User: How can an antibody grip a largely helical surface where charged side chains lie among aromatic rings and exposed backbone? The target is the energy transducer TonB from Caulobacteraceae, possibly a single domain of it.

Target sequence: MKKPGAGELARYYPESAMRRGVPGGATLNCIVAANGSVGGCVVVAESPAGEGFGPAALKLARYFRLNPQLENGQTVDGASVRIPIRFSLGE

Starting antibody Fv: VH: EVKLVESGGGLGQPGGSLRLSCATSGFTLRRSNMNWARQPPGKALEWLGFIASASFGSTTEYSASVKGRFTISRDNSQGILYLQMNTLRAEDSATYYCAREYLKTIDYWGQGTSVTVSS VL: DVLMTQTPLSLPVSLGDQASISCRFSQSFLFEDDDNFFEWYLQKSGQSPKLLIYKGSNRASGVPDRFSGSGSGTDFTLKISRVEAEDLGVYYCFQSFEFPFTFGGGTKLEIK

The two are predicted to dock like this:
Amino acid sequence: MKKPGAGELARYYPESAMRRGVPGGATLNCIVAANGSVGGCVVVAESPAGEGFGPAALKLARYFRLNPQLENGQTVDGASVRIPIRFSLGE
Amino acid sequence: EVKLVESGGGLGQPGGSLRLSCATSGFTLRRSNMNWARQPPGKALEWLGFIASASFGSTTEYSASVKGRFTISRDNSQGILYLQMNTLRAEDSATYYCAREYLKTIDYWGQGTSVTVSS
Amino acid sequence: DVLMTQTPLSLPVSLGDQASISCRFSQSFLFEDDDNFFEWYLQKSGQSPKLLIYKGSNRASGVPDRFSGSGSGTDFTLKISRVEAEDLGVYYCFQSFEFPFTFGGGTKLEIK
Repeated sequence: MKKPGAGELARYYPESAMRRGVPGGATLNCIVAANGSVGGCVVVAESPAGEGFGPAALKLARYFRLNPQLENGQTVDGASVRIPIRFSLGE
Repeated sequence: EVKLVESGGGLGQPGGSLRLSCATSGFTLRRSNMNWARQPPGKALEWLGFIASASFGSTTEYSASVKGRFTISRDNSQGILYLQMNTLRAEDSATYYCAREYLKTIDYWGQGTSVTVSS
Repeated sequence: DVLMTQTPLSLPVSLGDQASISCRFSQSFLFEDDDNFFEWYLQKSGQSPKLLIYKGSNRASGVPDRFSGSGSGTDFTLKISRVEAEDLGVYYCFQSFEFPFTFGGGTKLEIK
């Protein structure tokens, strides 16, 4: 439903990686609440390591609004989701 | 010393166009995120849009009130930020400001340029 | 979109009074306590806005210590411990946490 746009990605790009022109990303594992928000996120992958993309992706989690899953007509609270987040330059 | 100077305001016609300029100095425009805002006479400030540094392909974001009608661009070699205002409406009458973002904070504003759209 | 409510809209004071201005958000769970992209600006009559407080509580360069910002989550407050004539004007809160960025409606600080 809603995800960070190019402007948010630009604002949260790790400064050292941006200065050196290094693209990258991270994958989060998050819990989706019944209202569509995400929380309890952990970094499950980061590439390249040590450039700050994991911490940056964690800050971006606040900008997600996912549709809650429905099972038997009820919203699912606490569902686990993987969210890949990519940071690129020069677009 | 950061300096921002808007120009190009004046009288516009409904449905017409104006282009505002923001001359920048004291920082590297190409590497900066920039914003436009406006203030109708006697009313509150309104954020209009954002343009990212050239490192992010100068991607833009707009408020709903101007999206599709206004375009932010810049000339990094001359250090000039632009606001192209198309399909002008009476409610676009305002003082227009450019503003710099530094460390995710809008820290400097220009002096503003006045736009009046006659109905 | 983030909805912000700034109160009061008008704040008449006598010089030397303490003044307090409030800004509240419609949503709280998206904002990190340690990454407040929230500012206070002062706009004096006939002038452009000037940054007073950034990231919720940090005074901008040259801003006197009688100005203080506080708050987190959904509620932010600007306080002026002793109002001086140079403090008169319109105060705006501003969030740059989520596009579209938004200003509060403004608070006019004026002599009663």

Model: It has to pair charges and satisfy hydrogen bonds while covering nonpolar surface. Every structure and binding outcome here is computed, and none is measured. Numbering runs sequentially along each chain, and each trial is compared with the baseline, the best design so far.

User: The first trial is light-chain F29→L + F97→L + F99→W. F29 has no steady contact, F97's backbone hydrogen-bonds to target Y63, and F99 rests on target G7, E8 and R11. What happens?

Model: Predicted binding is reduced. The variant has no reliable pose, so its contacts cannot explain the loss or single out one change.

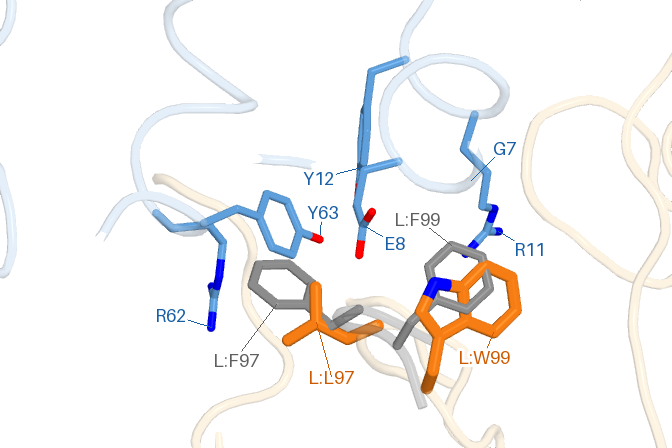
Light-chain F97→L + F99→W near target R11 and Y63, with old side chains gray, new ones orange and target residues blue. Each close-up shows one of several predicted models, with close polar atoms joined by dashes; the description keeps to bonds found in a majority of the models.

User: What about light-chain F29→P, at that same noncontacting position?

Model: Predicted binding is essentially unchanged. Proline may be tolerated, but the pose is too uncertain to say why.

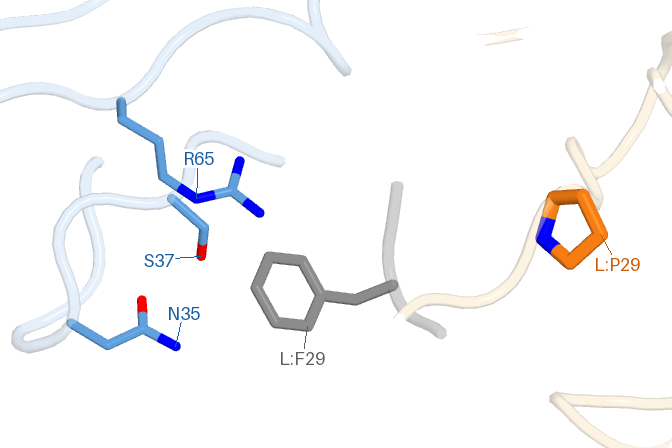
Light-chain F29→P, laid onto the baseline's pose, with target N35, S37 and R65.

User: Light-chain S96 hydrogen-bonds to target R11 through both backbone and side chain. How does S96→V fare?

Model: It leaves predicted binding about the same. The backbone bond survives, while heavy-chain K104 gains packing on target Y12 and light-chain F97 on target Y63, perhaps offsetting the lost hydroxyl.

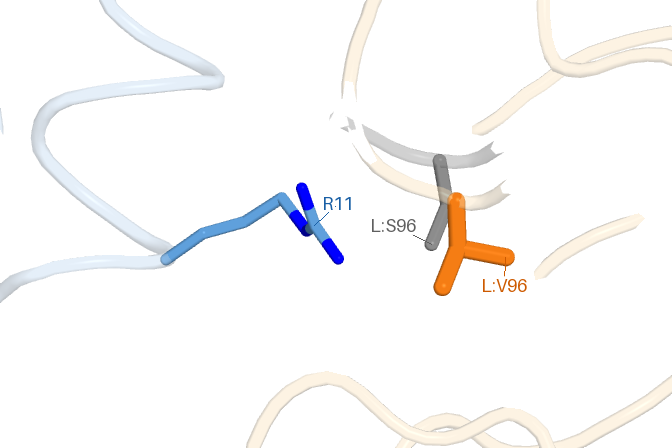
Light-chain S96→V beside target R11.

User: Light-chain F37 lies against target Y12. What does F37→E do?

Model: It is predicted to stabilize the complex and joins the baseline. The glutamate hydrogen-bonds to Y12, and heavy-chain K104 now packs on that tyrosine too. A polar partner may suit Y12's hydroxyl better than a ring does.

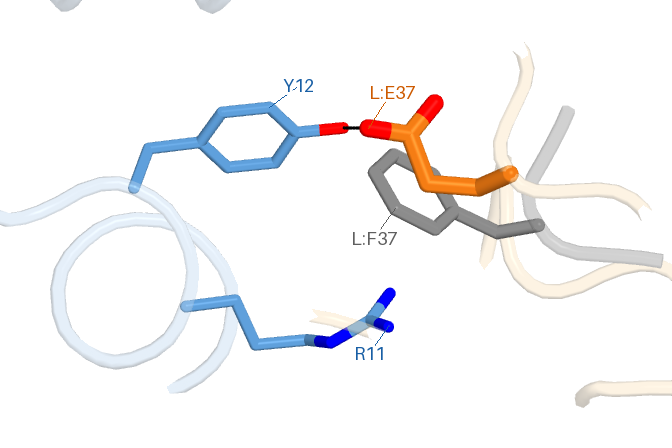
Light-chain F37→E with target R11 and Y12.

User: Next come heavy-chain R31→Y + L103→R + light-chain F31→Y. R31 has no steady contact, L103 touches target E15, and F31 touches target R62.

Model: Predicted binding is improved, and all three carry forward. Heavy-chain Y31 grazes target M18 and R19, while R103 forms a salt bridge with E15. Light-chain Y31 packs on target A61 and R62 and hydrogen-bonds to the backbone of target V38. The charge pair and added hydroxyl bond are plausible contributors, but their effects cannot be separated.

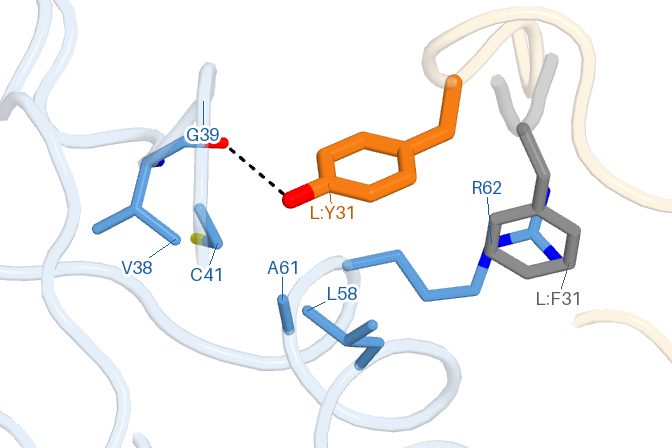
Light-chain F31→Y near target V38, A61 and R62, with the old binder laid onto the new pose.

User: Light-chain E98 has no steady contact in this baseline. And E98→F?

Model: Predicted binding is practically unchanged, so E98 stays. The ring settles on target Y63, and light-chain D33 gains a salt bridge with target R62. These additions do not explain the flat result.

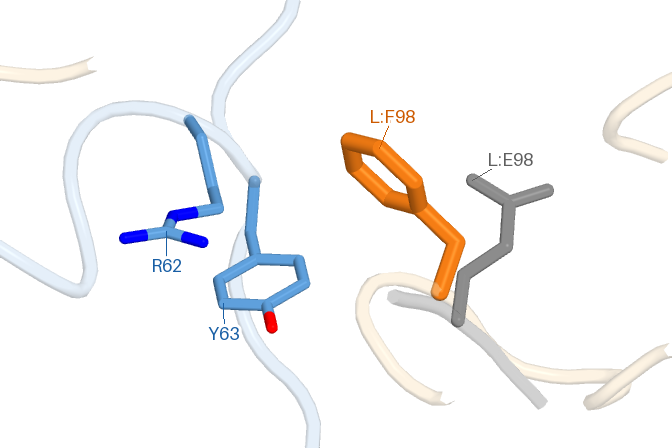
Light-chain E98→F with target R62 and Y63.

User: Light-chain E32 hydrogen-bonds to the backbone of target G40. What follows from E32→F?

Model: The change is predicted to destabilize the complex. Phenylalanine only brushes target L58, probably a poor exchange for a hydrogen bond it cannot make.

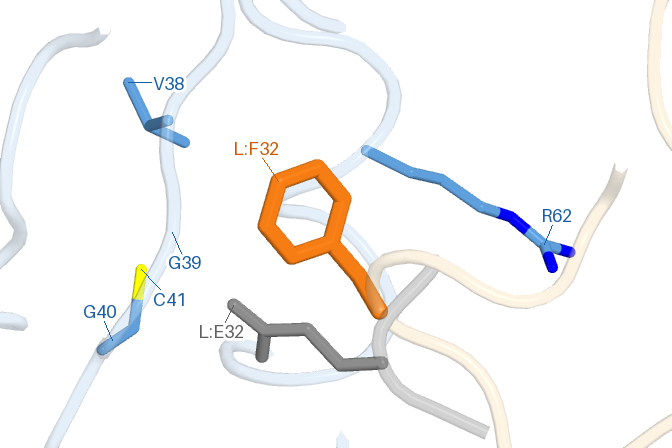
Light-chain E32→F near target V38, G39 and G40.

User: Light-chain F101 packs against target R11. How about F101→S?

Model: Predicted binding is sharply reduced. Serine hardly reaches R11, and that arginine also loses its hydrogen bonds to heavy-chain K104 and light-chain S96. The ring likely holds R11 in position for its other partners.

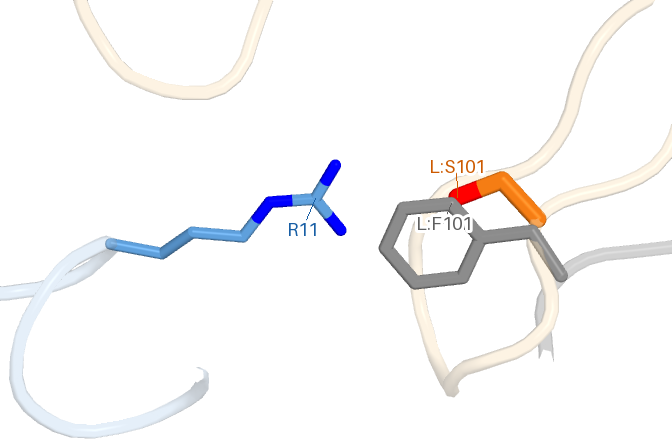
Light-chain F101→S beside target R11.

User: Consider heavy-chain Y31→R + S55→A + E101→D. Y31 grazes target M18 and R19, S55 shares a backbone hydrogen bond with target G90, and E101 forms a salt bridge with target R11.

Model: Together they are predicted to destabilize the complex. R31 makes no steady contact, A55 keeps its bond and adds a backbone bond to target E91, and D101 retains the salt bridge. Light-chain F99, however, loses its packing on R11. The shorter acid may shift that arginine, or the tyrosine may be missed, but neither effect is isolated.

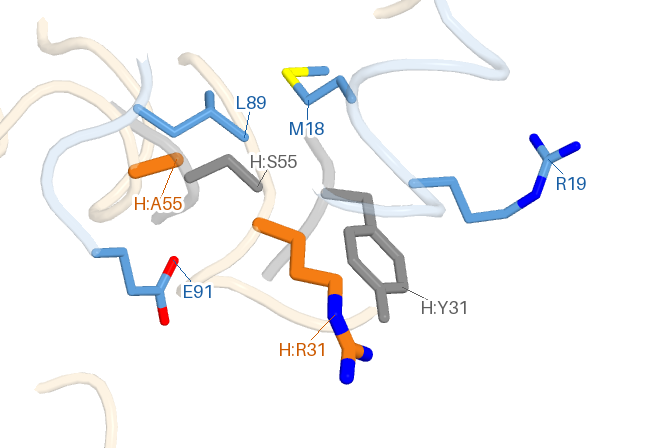
Heavy-chain S55→A + Y31→R with target M18, R19, L89 and E91.

User: Heavy-chain K104 packs on target R11 and Y12, and its backbone hydrogen-bonds to R11. What does the charge reversal K104→D do?

Model: Predicted binding is more or less unchanged, and K104 stays. Aspartate keeps the backbone bond and the Y12 contact, suggesting these matter more than charge. Some packing on R11 is lost, while heavy-chain N33 gains a hydrogen bond to the backbone of target A10.

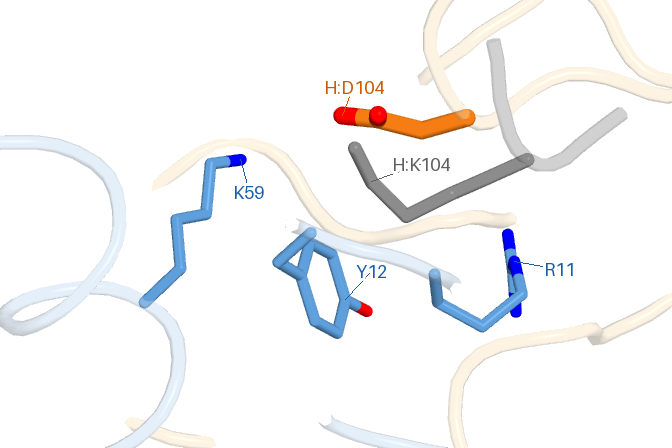
Heavy-chain K104→D with target R11, Y12 and K59.

User: And heavy-chain E101→Y, replacing the acid paired with target R11?

Model: It is predicted to destabilize the complex severely. No dependable pose emerges, but a bulky, neutral ring cannot supply the countercharge that R11 probably needs.

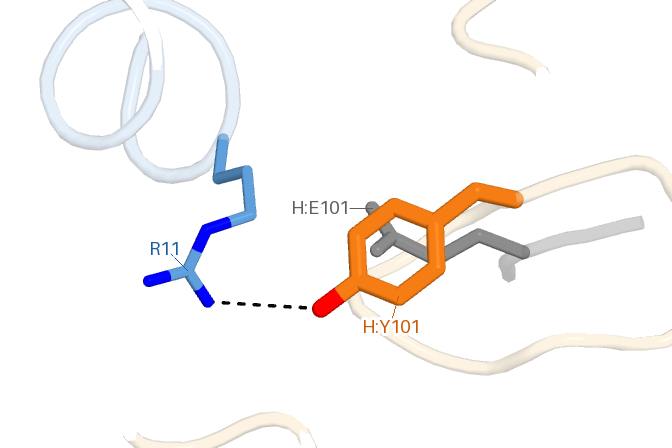
Heavy-chain E101→Y beside target R11.

User: Now take heavy-chain T59→A + E101→K + light-chain E37→A. T59 rests on target A6, E101 pairs with target R11, and E37 by now only skims target Y12 and R62.

Model: Predicted binding is greatly reduced, and the pose is unreliable. Lysine would put a positive charge beside R11, a likely cause given the tyrosine result, though either alanine could contribute.

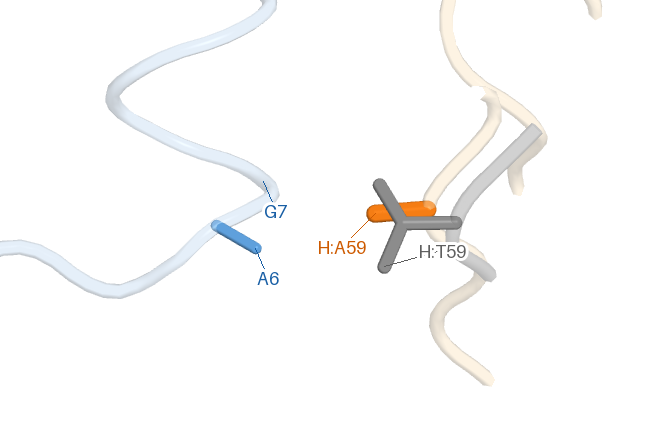
Heavy-chain T59→A, laid onto the baseline's pose, with target A6 and G7.

User: What about heavy-chain T59→Q alone, at that contact with target A6?

Model: Predicted binding is reduced. Glutamine still touches A6, and heavy-chain R30 gains a salt bridge with target E91, but light-chain F99 slips off target R11. The longer side chain may disturb the fit against this helix.

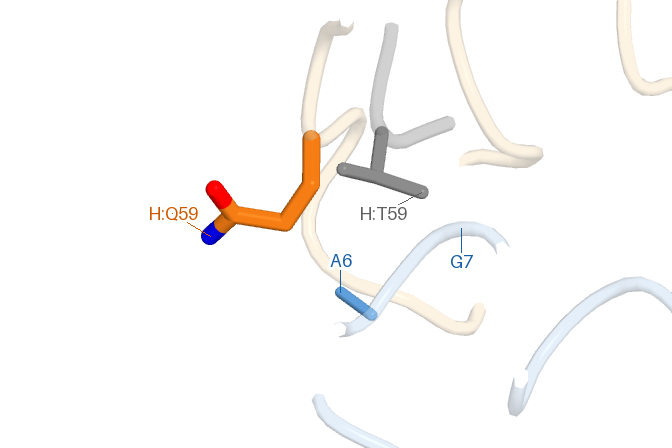
Heavy-chain T59→Q with target A6 and G7.

User: Heavy-chain N33 makes only glancing contact with target A10 and R11. How does N33→H fare?

Model: It is predicted to stabilize the complex substantially and enters the baseline. Histidine packs on both residues and hydrogen-bonds to A10's backbone, while heavy-chain F56 gains packing on target L89. The polar ring seems to fill space that asparagine leaves open.

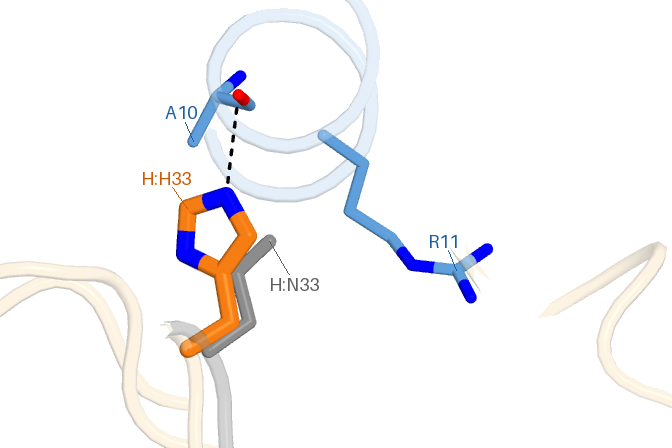
Heavy-chain N33→H with target A10 and R11.

User: Heavy-chain Y31 now packs on target M18 and R19. What about Y31→D?

Model: Predicted binding is reduced. Aspartate finds no steady partner, even though light-chain E37 gains polar contacts with target Y12 and R62. Arginine also makes no steady contact at this position, so the ring's broad surface probably serves better than charge.

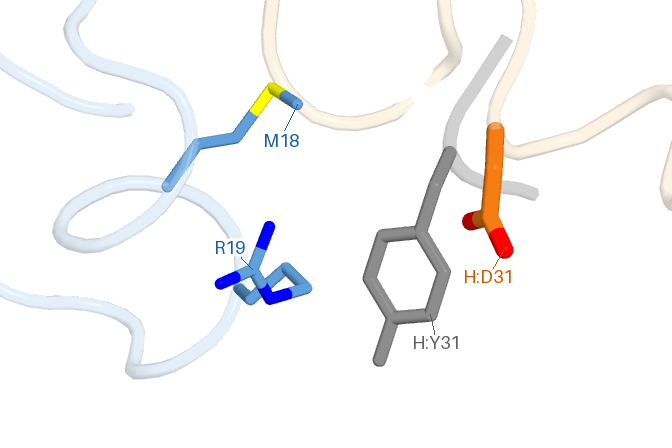
Heavy-chain Y31→D with target M18 and R19.

User: Heavy-chain G57 lightly touches target G90 and E91. And G57→Y?

Model: That is predicted to destabilize the complex. Tyrosine packs on G90, so the contacts do not explain the loss. The loop may need a backbone shape that glycine adopts more easily.

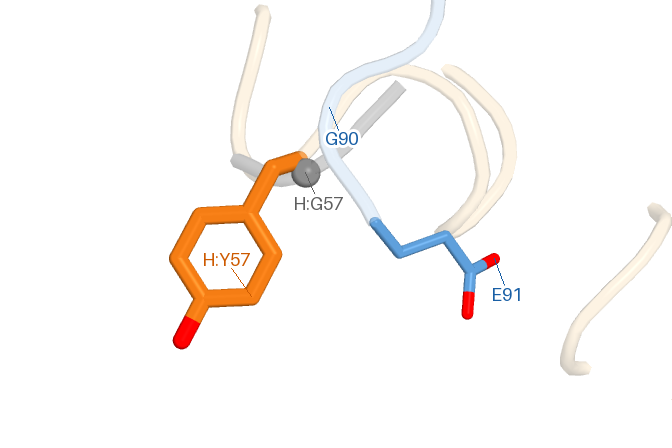
Heavy-chain G57→Y with target G90 and E91.

User: Which design comes out best overall?

Model: The one carrying heavy-chain R31→Y + N33→H + L103→R + light-chain F31→Y + F37→E. Its predicted binding is greatly improved over the start, with a confidently modelled interface.

Final sequence: VH: EVKLVESGGGLGQPGGSLRLSCATSGFTLRYSHMNWARQPPGKALEWLGFIASASFGSTTEYSASVKGRFTISRDNSQGILYLQMNTLRAEDSATYYCAREYRKTIDYWGQGTSVTVSS VL: DVLMTQTPLSLPVSLGDQASISCRFSQSFLYEDDDNEFEWYLQKSGQSPKLLIYKGSNRASGVPDRFSGSGSGTDFTLKISRVEAEDLGVYYCFQSFEFPFTFGGGTKLEIK

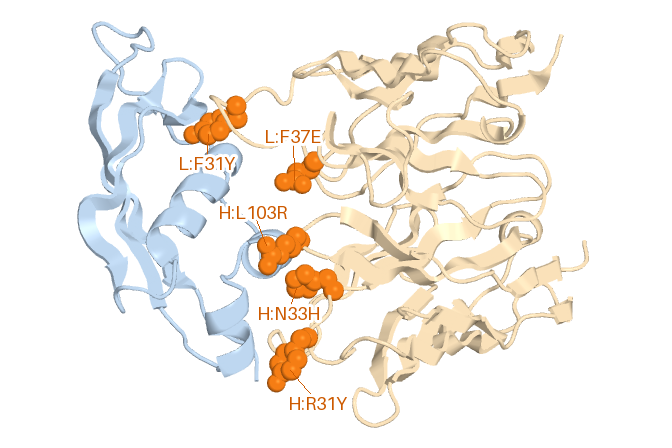
The whole final complex, with the target pale blue, the binder pale orange and side chains that differ from the start as orange spheres.

User: What does this target want from a binder?

Model: Above all, the predictions favor enclosing target R11, with an acid at heavy-chain 101, an aromatic ring at light-chain 101 and histidine at heavy-chain 33. Heavy-chain F50 and light-chain F99 add packing, while heavy-chain 104 and light-chain 96 supply backbone bonds and tolerate the substitutions tried.

Around that core, they favor tyrosine at heavy-chain 31 against target M18 and R19, compact threonine at heavy-chain 59, and a hydrogen-bonding side chain at light-chain 32 for target G40. Glutamate is preferred to phenylalanine at light-chain 37, although its bond to target Y12 comes and goes. Heavy-chain R103 and light-chain Y31 are supported only as part of a group. Heavy-chain F56 covers target A10, Y13, M18 and L89, and light-chain D34 and D35 pair with target K59, though these three go untested.

The predictions argue against removing R11's countercharge, shrinking the light-chain 101 ring, or adding bulk at heavy-chain 57 or 59. An extra contact alone is no assurance of better predicted binding.